Engineer: The target is the bacterial CRISPR-associated endonuclease Cas2, with this sequence: MYAIAYDLNTDAAERHGAWAKIARVLESHGFCRQQGSVFYGDENTSAMTCARAVLELYDKYPWFWEVVRDMRMLRISEQDDLLAIVPNRLRLDQQDAA

The starting design is a 94-residue minibinder: MSLEELIKKINSFSDEKKKEIKKELVEYASKYEKSPEFEDPIDEKKVLAAYFLSVIIDPDASPARKEAAKAFLEGLEGLEEDNSFDYLIKIVLN

Folding the sequences together gives this model.
Amino acid sequence: MYAIAYDLNTDAAERHGAWAKIARVLESHGFCRQQGSVFYGDENTSAMTCARAVLELYDKYPWFWEVVRDMRMLRISEQDDLLAIVPNRLRLDQQDAA
Amino acid sequence: MSLEELIKKINSFSDEKKKEIKKELVEYASKYEKSPEFEDPIDEKKVLAAYFLSVIIDPDASPARKEAAKAFLEGLEGLEEDNSFDYLIKIVLN
């Protein structure tokens, strides 16, 4: 399974409405949001699916170079939900958002 | 032959020949895209390289798409060895 995870410049992303626009492109390629800026594909997604989606972002949005600070293609064989493993009363303390 | 030399050679061809080469590269990439699992991560990068090259040489692709594809192709780690692109040379020239 493949995932795309990214980090944006917040001010630039707000100016361009980038979060919704990037999400819409990724979703059109079969990715589903798992976390704020982390999108997982399904059993039919490939590295080619990721490449096609990213090229569309660069082609469709001239500002994408300005907004994206980091974007990763992740090859995932397994994943676990850490909150599902830890009982609710033992969840990690919340910390200031960095 | 380096990847830069290969791109230069392809760019010297007519637009019709470039479209034939694009078709060959896309067919290669599509054949292996749905492989259940690559035994070697380098093989996955070879599929990606064929796809990005197909965009770089496509006479109908936008300048923005070509520029991005070239940047991604140049950034693929593990394909810097001397013979890493021999399979592309065979696709393009045979």

How does it sit on Cas2?

Analyst: The structures here are models, so every effect on binding is a prediction rather than a measurement. Binder helices 3 and 4 cover a target helix, placing Leu48, Tyr51, Phe52 and Phe72 along a nonpolar stripe formed by the target's Ala47, Met48, Ala51, Val54, Leu55 and Tyr58. Around it, binder Glu33 and Arg65 form salt bridges with target Arg52 and Asp59 respectively, and binder Glu44 hydrogen-bonds to target Tyr2.

Engineer: Besides that salt bridge, binder Arg65 rests against target Asp59. What does R65L do?

Analyst: Predicted binding is about the same. Leucine lies against target Leu55 and Asp59, so nonpolar contact may offset the lost charge pair. The starting design remains the template, the best design so far, on which each variant is built.

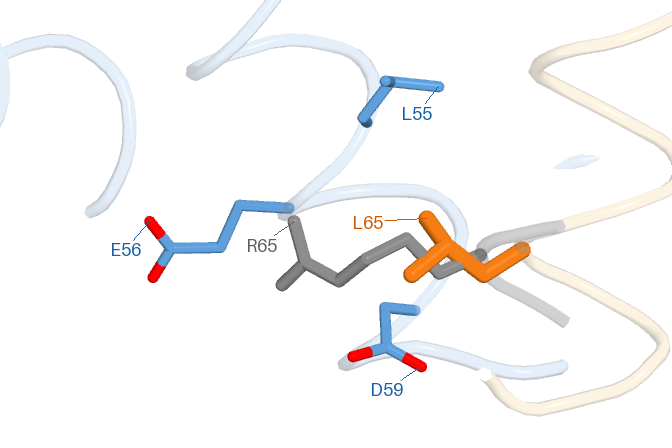
R65L beside target Leu55, Glu56 and Asp59, with the old side chain gray, the new one orange and target residues blue. The close-ups each come from a single predicted structure, whose polar contacts are dashed; only those that persist from model to model count as bonds in the text.

Engineer: Binder Glu33 contacts target Ser46, Met48 and Arg52, while Phe52 covers target Ala51 and Leu55. What about E33D with F52I?

Analyst: That variant is expected to be a weaker binder. Asp33 keeps all those partners, but Ile52 has no lasting contact, and binder Tyr51 slips off target Leu55. Poorer packing is the likelier cause, though neither mutation is isolated.

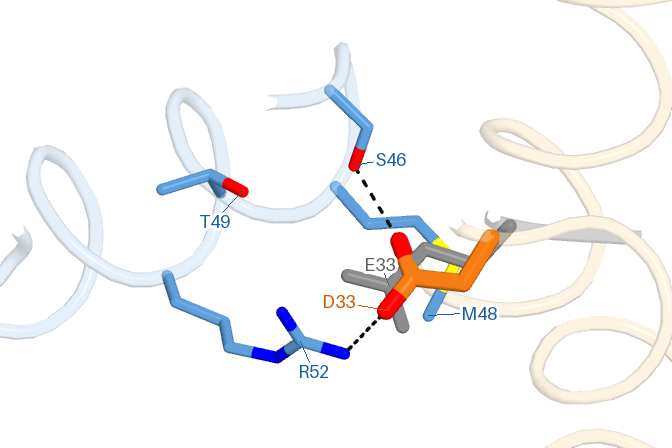
E33D near target Ser46, Met48, Thr49 and Arg52.

Engineer: And E33L alone, replacing the same glutamate?

Analyst: It is far inferior by the score. The binder cannot be placed reliably on Cas2, so there are no new contacts to read. Possibly a site beside target Ser46 and Arg52 needs a polar group.

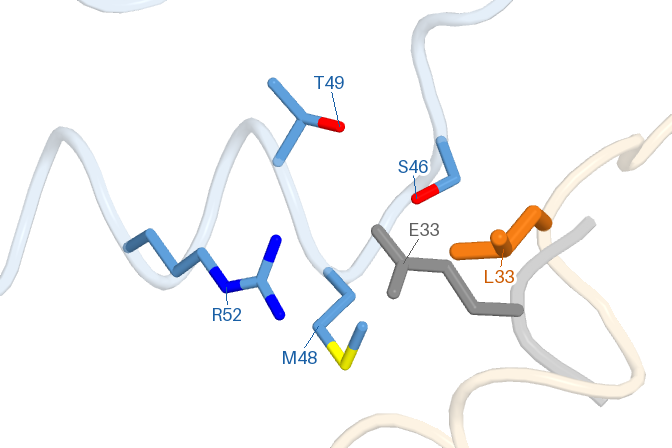
E33L with target Ser46, Met48, Thr49 and Arg52.

Engineer: In a binder loop, the backbone of Phe38 hydrogen-bonds to target Arg75. How does F38P fare?

Analyst: It is expected to be a stronger binder and becomes the template. Pro38 has no consistent target contact, but binder Glu44 gains a salt bridge to target Arg75, while Glu33 loses its own. Proline restricts the backbone and may settle the loop into a useful shape.

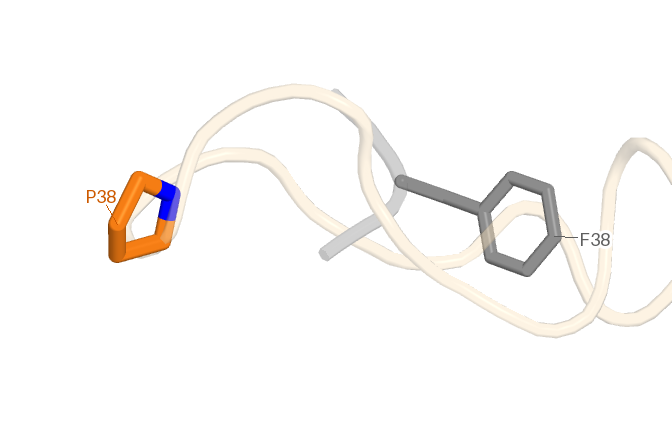
F38P, with the old binder laid onto the new pose and no target residue near enough to draw.

Engineer: Val47, on binder helix 3, touches target Ala47 and Met48. What follows from V47Q?

Analyst: The score hardly moves, so the template stays. Gln47 finds no stable partner, while binder Ala29 regains contact with target Met48 and binder Glu33 recovers its salt bridge. Gains and losses may cancel.

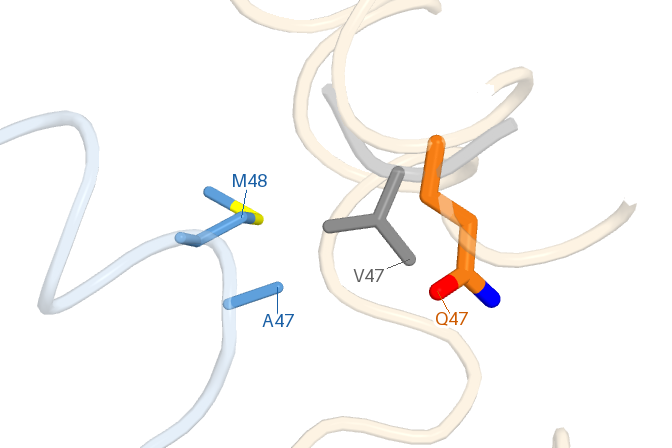
V47Q next to target Ala47 and Met48.

Engineer: Consider E37Q, R65K and A71K together. Of these binder residues, only Arg65 engages the target, at Leu55 and Asp59.

Analyst: This variant is superior by the score, and all three mutations carry forward. Lys65 keeps the packing without the salt bridge, Lys71 reaches target Trp65, and Gln37 makes no regular contact. A long lysine chain can lie against an aromatic ring, which may help, but the credit belongs to the set.

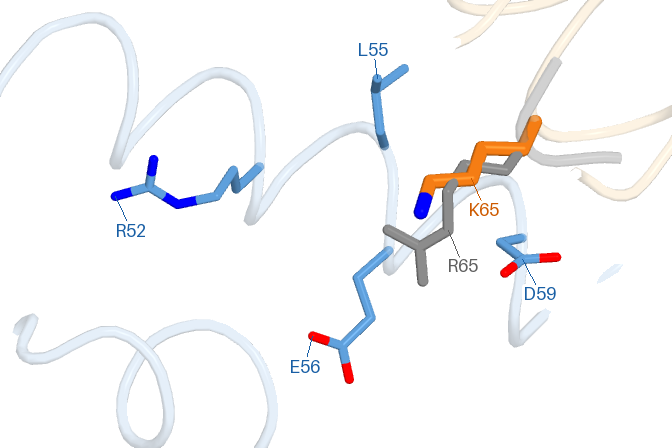
R65K among target Arg52, Leu55, Glu56 and Asp59.

Engineer: Binder Glu44 now meets target Tyr2, Ala47 and Arg75, and binder Tyr51 spans target Met48, Ala51, Arg52 and Leu55. What happens with E44I and Y51Q?

Analyst: A weaker binder is expected. Ile44 only leans on target Arg75, without the hydrogen bond or salt bridge. Gln51 touches just target Met48, bonding to its backbone. Losing either the polar anchor or the ring's broad coverage could be responsible.

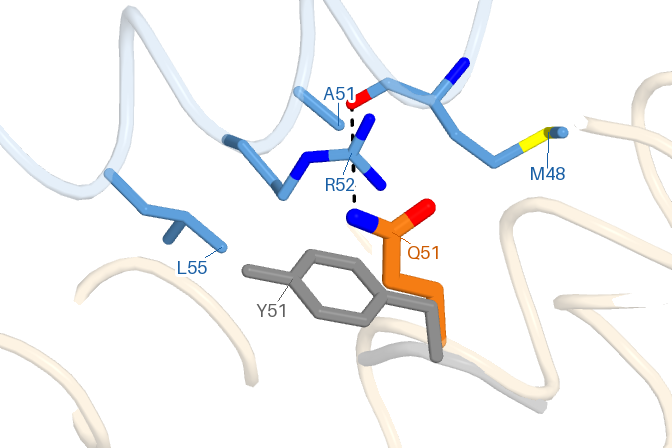
Y51Q facing target Met48, Ala51, Arg52 and Leu55.

Engineer: How about P38V with F52L? Binder Pro38 has no settled partner, and Phe52 sits on target Ala51 and Leu55.

Analyst: They come out about level by the score and are not kept. The Val38 backbone bonds to target Arg75, while Leu52 only grazes target Leu55 and binder Phe72 shifts its contact to target Ala51. The new bond may compensate for thinner packing.

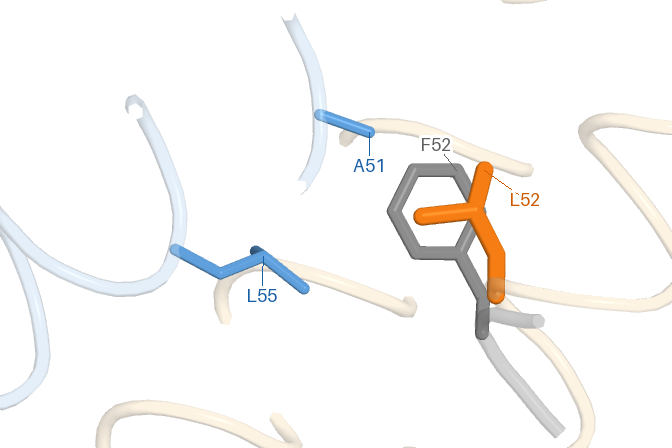
F52L beside target Ala51 and Leu55.

Engineer: Binder Glu39 has no lasting target contact, and Val47 rests on target Met48. What do E39L and V47Q give?

Analyst: The pair is expected to make a stronger binder, which becomes the template. The Leu39 backbone hydrogen-bonds to target Tyr2, and Gln47 bonds to the backbone of target Met48. Binder Gln37 and Pro38 gain contact with target Ser46 and Arg75 respectively, though Glu33 retains only its salt bridge. Since V47Q alone is neutral on an earlier template, Leu39 or the combination may be what seats the loop.

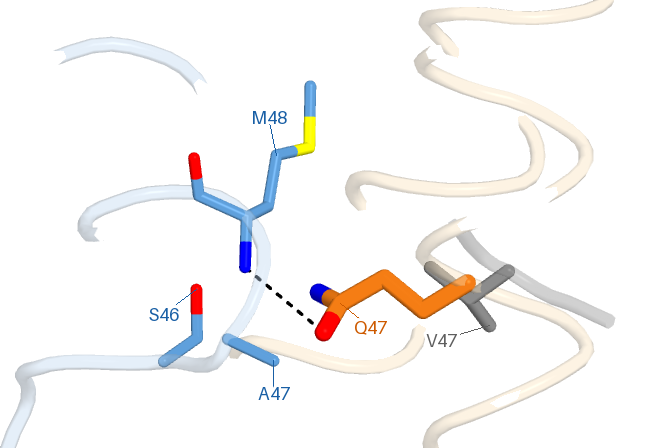
V47Q alongside target Ser46, Ala47 and Met48.

Engineer: Ala29, on binder helix 2, also touches target Met48. What is the effect of A29Y?

Analyst: By the score, it is inferior. Tyr29 still meets Met48, but the hydrogen bonds from binder Leu39 and Gln47 disappear. The bulky ring probably nudges the nearby interface out of position.

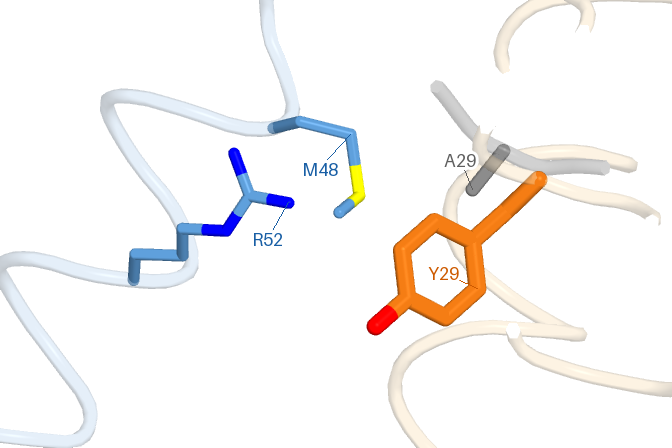
A29Y near target Met48 and Arg52.

Engineer: Take E44D, L48G and F52L. Binder Glu44 links to target Tyr2 and Arg75, Leu48 covers target Ala47, and Phe52 meets target Ala51 and Leu55.

Analyst: This is expected to be a much weaker binder. Asp44 keeps the Tyr2 bond but loses the salt bridge, Gly48 scarcely reaches the target, and Leu52 keeps both partners. Glycine removes packing and can destabilize a helix, so it is a plausible cause, as is the shorter acid.

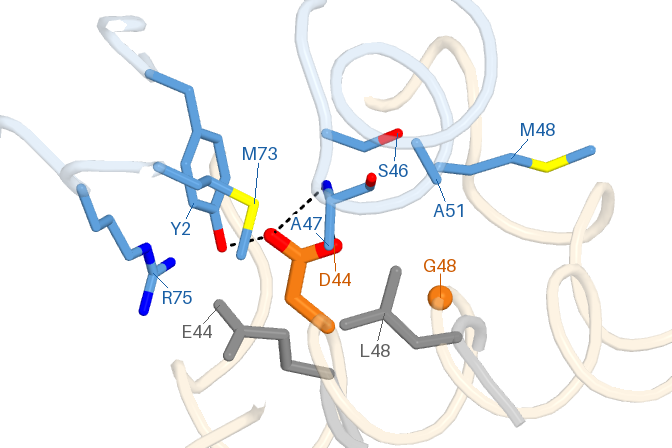
E44D and L48G with target residues including Tyr2, Ala47, Met48 and Arg75.

Engineer: In this template, binder Pro38 lies against target Tyr2 and Arg75. And P38D?

Analyst: The variant is inferior by the score. Asp38 holds neither partner, and binder Leu39 and Gln47 lose their hydrogen bonds. With valine tolerated in a paired change, the position seems to prefer a compact nonpolar residue.

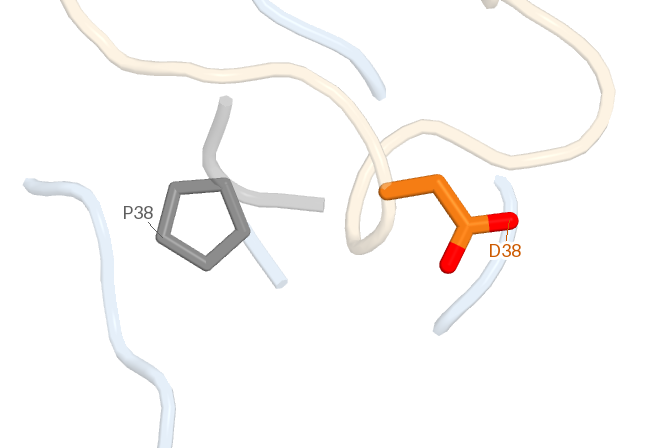
P38D, with the old binder superimposed on the new pose and no target residue within drawing range.

Engineer: Its neighbor Gln37 touches target Tyr2 and Ser46. How does Q37T compare?

Analyst: A far weaker binder is expected. Thr37 loses those contacts, binder Pro38 and Leu39 let go of target Tyr2, and the Gln47 bond goes too. A short, branched side chain may lack the reach to hold the loop against Cas2.

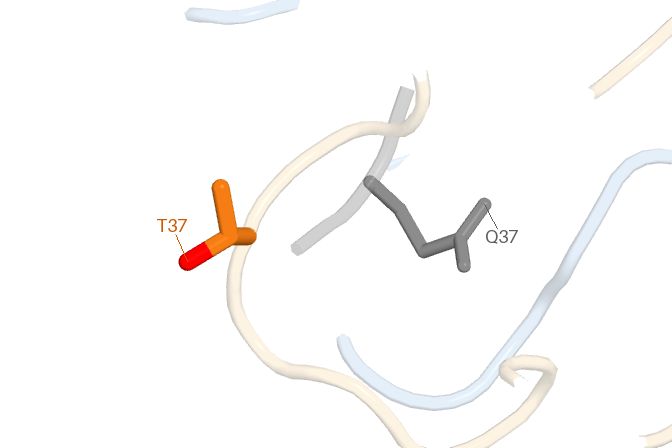
Q37T, with the old binder overlaid on the new pose and no target residue close enough to show.

Engineer: What about E33N, F52Y and E67L? Binder Glu33 pairs with target Arg52, Phe52 covers target Ala51 and Leu55, and Glu67 has no regular partner.

Analyst: Predicted binding is essentially unchanged, and the template stands. Asn33 trades the salt bridge for a hydrogen bond to target Ser46, Tyr52 keeps target Ala51, and Leu67 stays unengaged. This suggests that polarity matters more than charge at binder position 33.

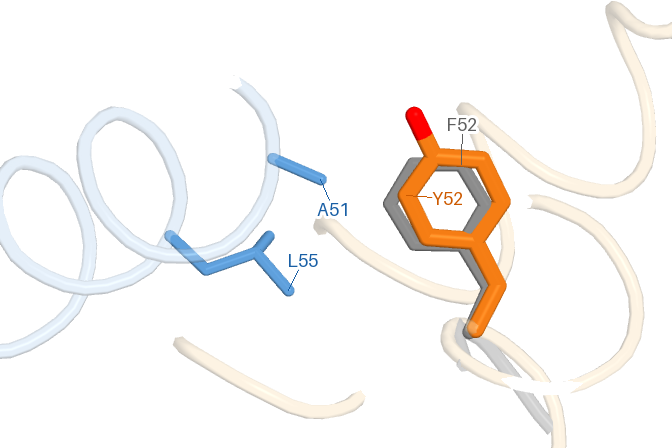
F52Y with target Ala51 and Leu55.

Engineer: And F52E alone, over that same Ala51 and Leu55 patch of the target?

Analyst: By the score, it is greatly inferior. Glu52 merely brushes both residues, and binder Phe72 loses target Tyr58. A carboxylate is costly to remove from water, and this nonpolar patch probably offers nothing in return.

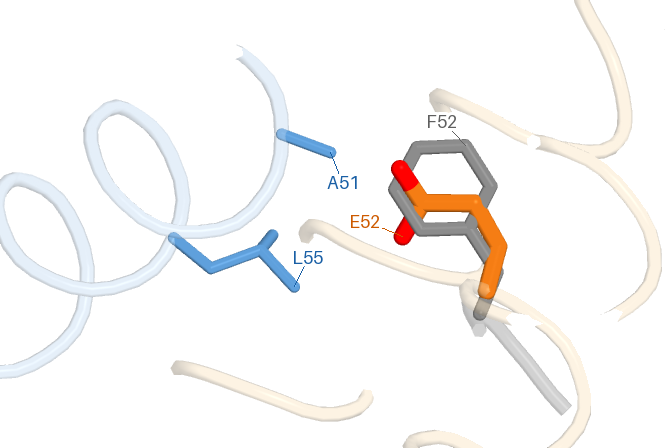
F52E opposite target Ala51 and Leu55.

Engineer: Suppose S30W, Q47M and Y51E come together. Binder Ser30 skims target Met48 and Arg52, Gln47 bonds to the Met48 backbone, and Tyr51 spans the middle of the target helix.

Analyst: The result is expected to be a much weaker binder. Trp30 finds no firm contact, and Met47 touches target Ala47 and Met48 without the bond. Glu51 gains a salt bridge to target Arg52 but uncovers target Ala51 and Leu55. The charge pair apparently cannot repay the combined losses.

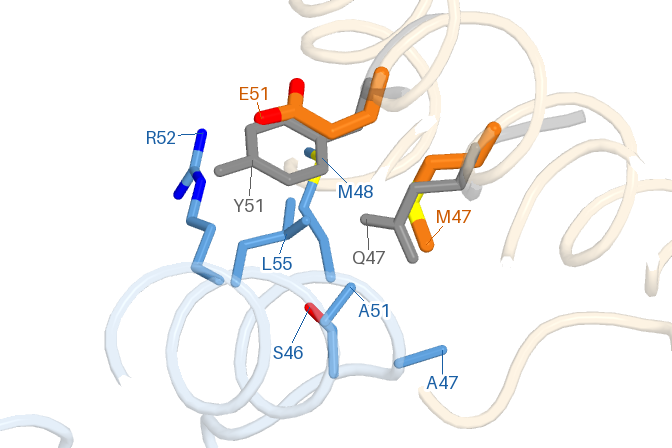
Y51E and Q47M with target residues including Ala47, Met48, Ala51, Arg52 and Leu55.

Engineer: Binder Leu48 sits on target Ala47, and binder Ala68 on target Tyr58. Where do L48Y and A68G lead?

Analyst: To a variant far inferior by the score. Tyr48 adds a bond to the backbone of target Ala47 and reaches target Ala51 and Met73. However, Gly68 makes only faint contact, and binder Ala69 leaves target Leu55. The larger ring may wedge the surfaces apart, or glycine may loosen helix 4.

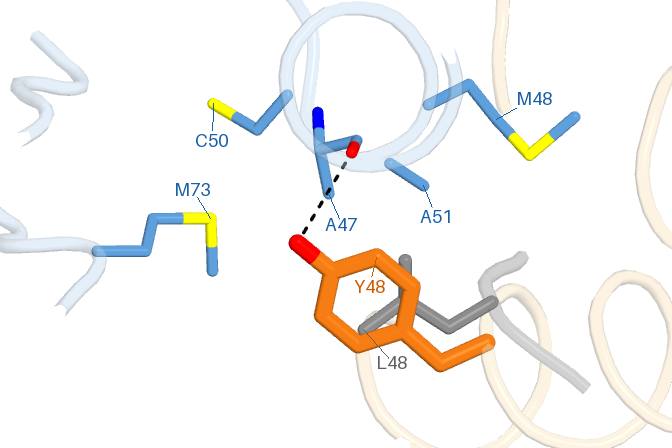
L48Y amid target Ala47, Met48, Cys50, Ala51 and Met73.

Engineer: What of Q47N, Y51E and A69M? Binder Gln47 and Tyr51 share target Met48, while Tyr51 and Ala69 share target Leu55.

Analyst: That combination is expected to be a far weaker binder. No dependable placement emerges, so contacts cannot explain it. It does fit the other variants that replace Tyr51, although each carries additional mutations.

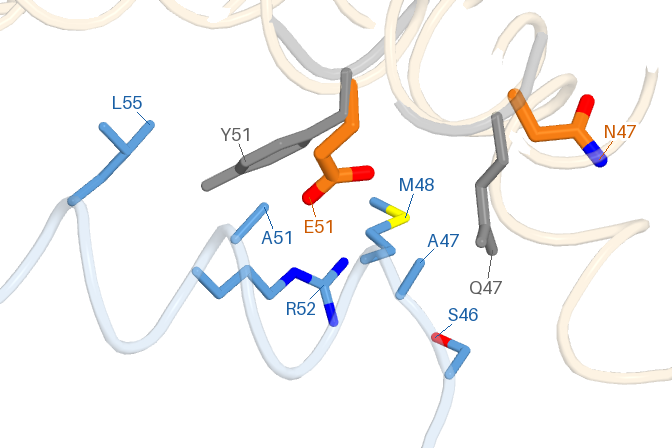
Y51E and Q47N laid onto the earlier design's pose, near target residues including Met48, Ala51, Arg52 and Leu55.

Engineer: Which design is best overall?

Analyst: The template carrying E37Q, F38P, E39L, V47Q, R65K and A71K. It is expected to be a much stronger binder than the start, and its interface is modeled with confidence. Its sequence is: MSLEELIKKINSFSDEKKKEIKKELVEYASKYEKSPQPLDPIDEKKQLAAYFLSVIIDPDASPAKKEAAKKFLEGLEGLEEDNSFDYLIKIVLN

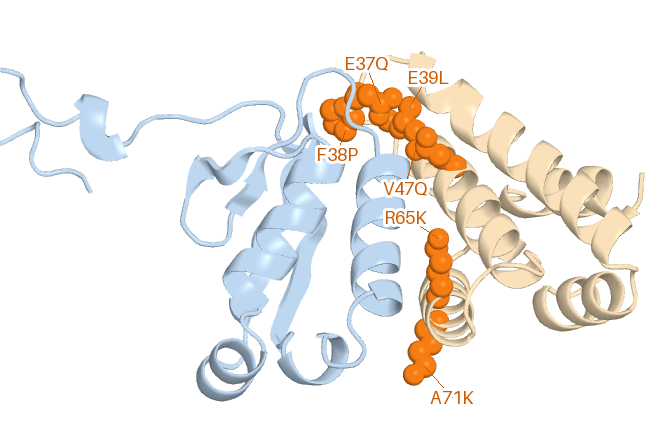
The whole final complex, with the target pale blue, the binder pale orange and side chains that differ from the start as orange spheres.

Engineer: So what does Cas2 want from a binder?

Analyst: The predictions favor nonpolar coverage of the target helix from Ala47 to Tyr58. Binder Leu48, Tyr51, Phe52 and Phe72 supply it, with alanines fitting closely at 29, 68 and 69. Position 52 accepts leucine or tyrosine in some combinations.

At the edge, they favor binder Glu44 linking target Tyr2 and Arg75, beside a loop of Gln37, Pro38 and Leu39, with Gln47 bonding to the backbone of target Met48. Binder position 33 appears to need a polar side chain, whereas the salt bridge at 65 seems dispensable.

They disfavor acids at binder positions 38 and 52, leucine at 33, threonine at 37 and a bulky ring at 29. On the less direct evidence of combined mutations, they also argue against replacing Tyr51 or putting glycine into the contacting helices.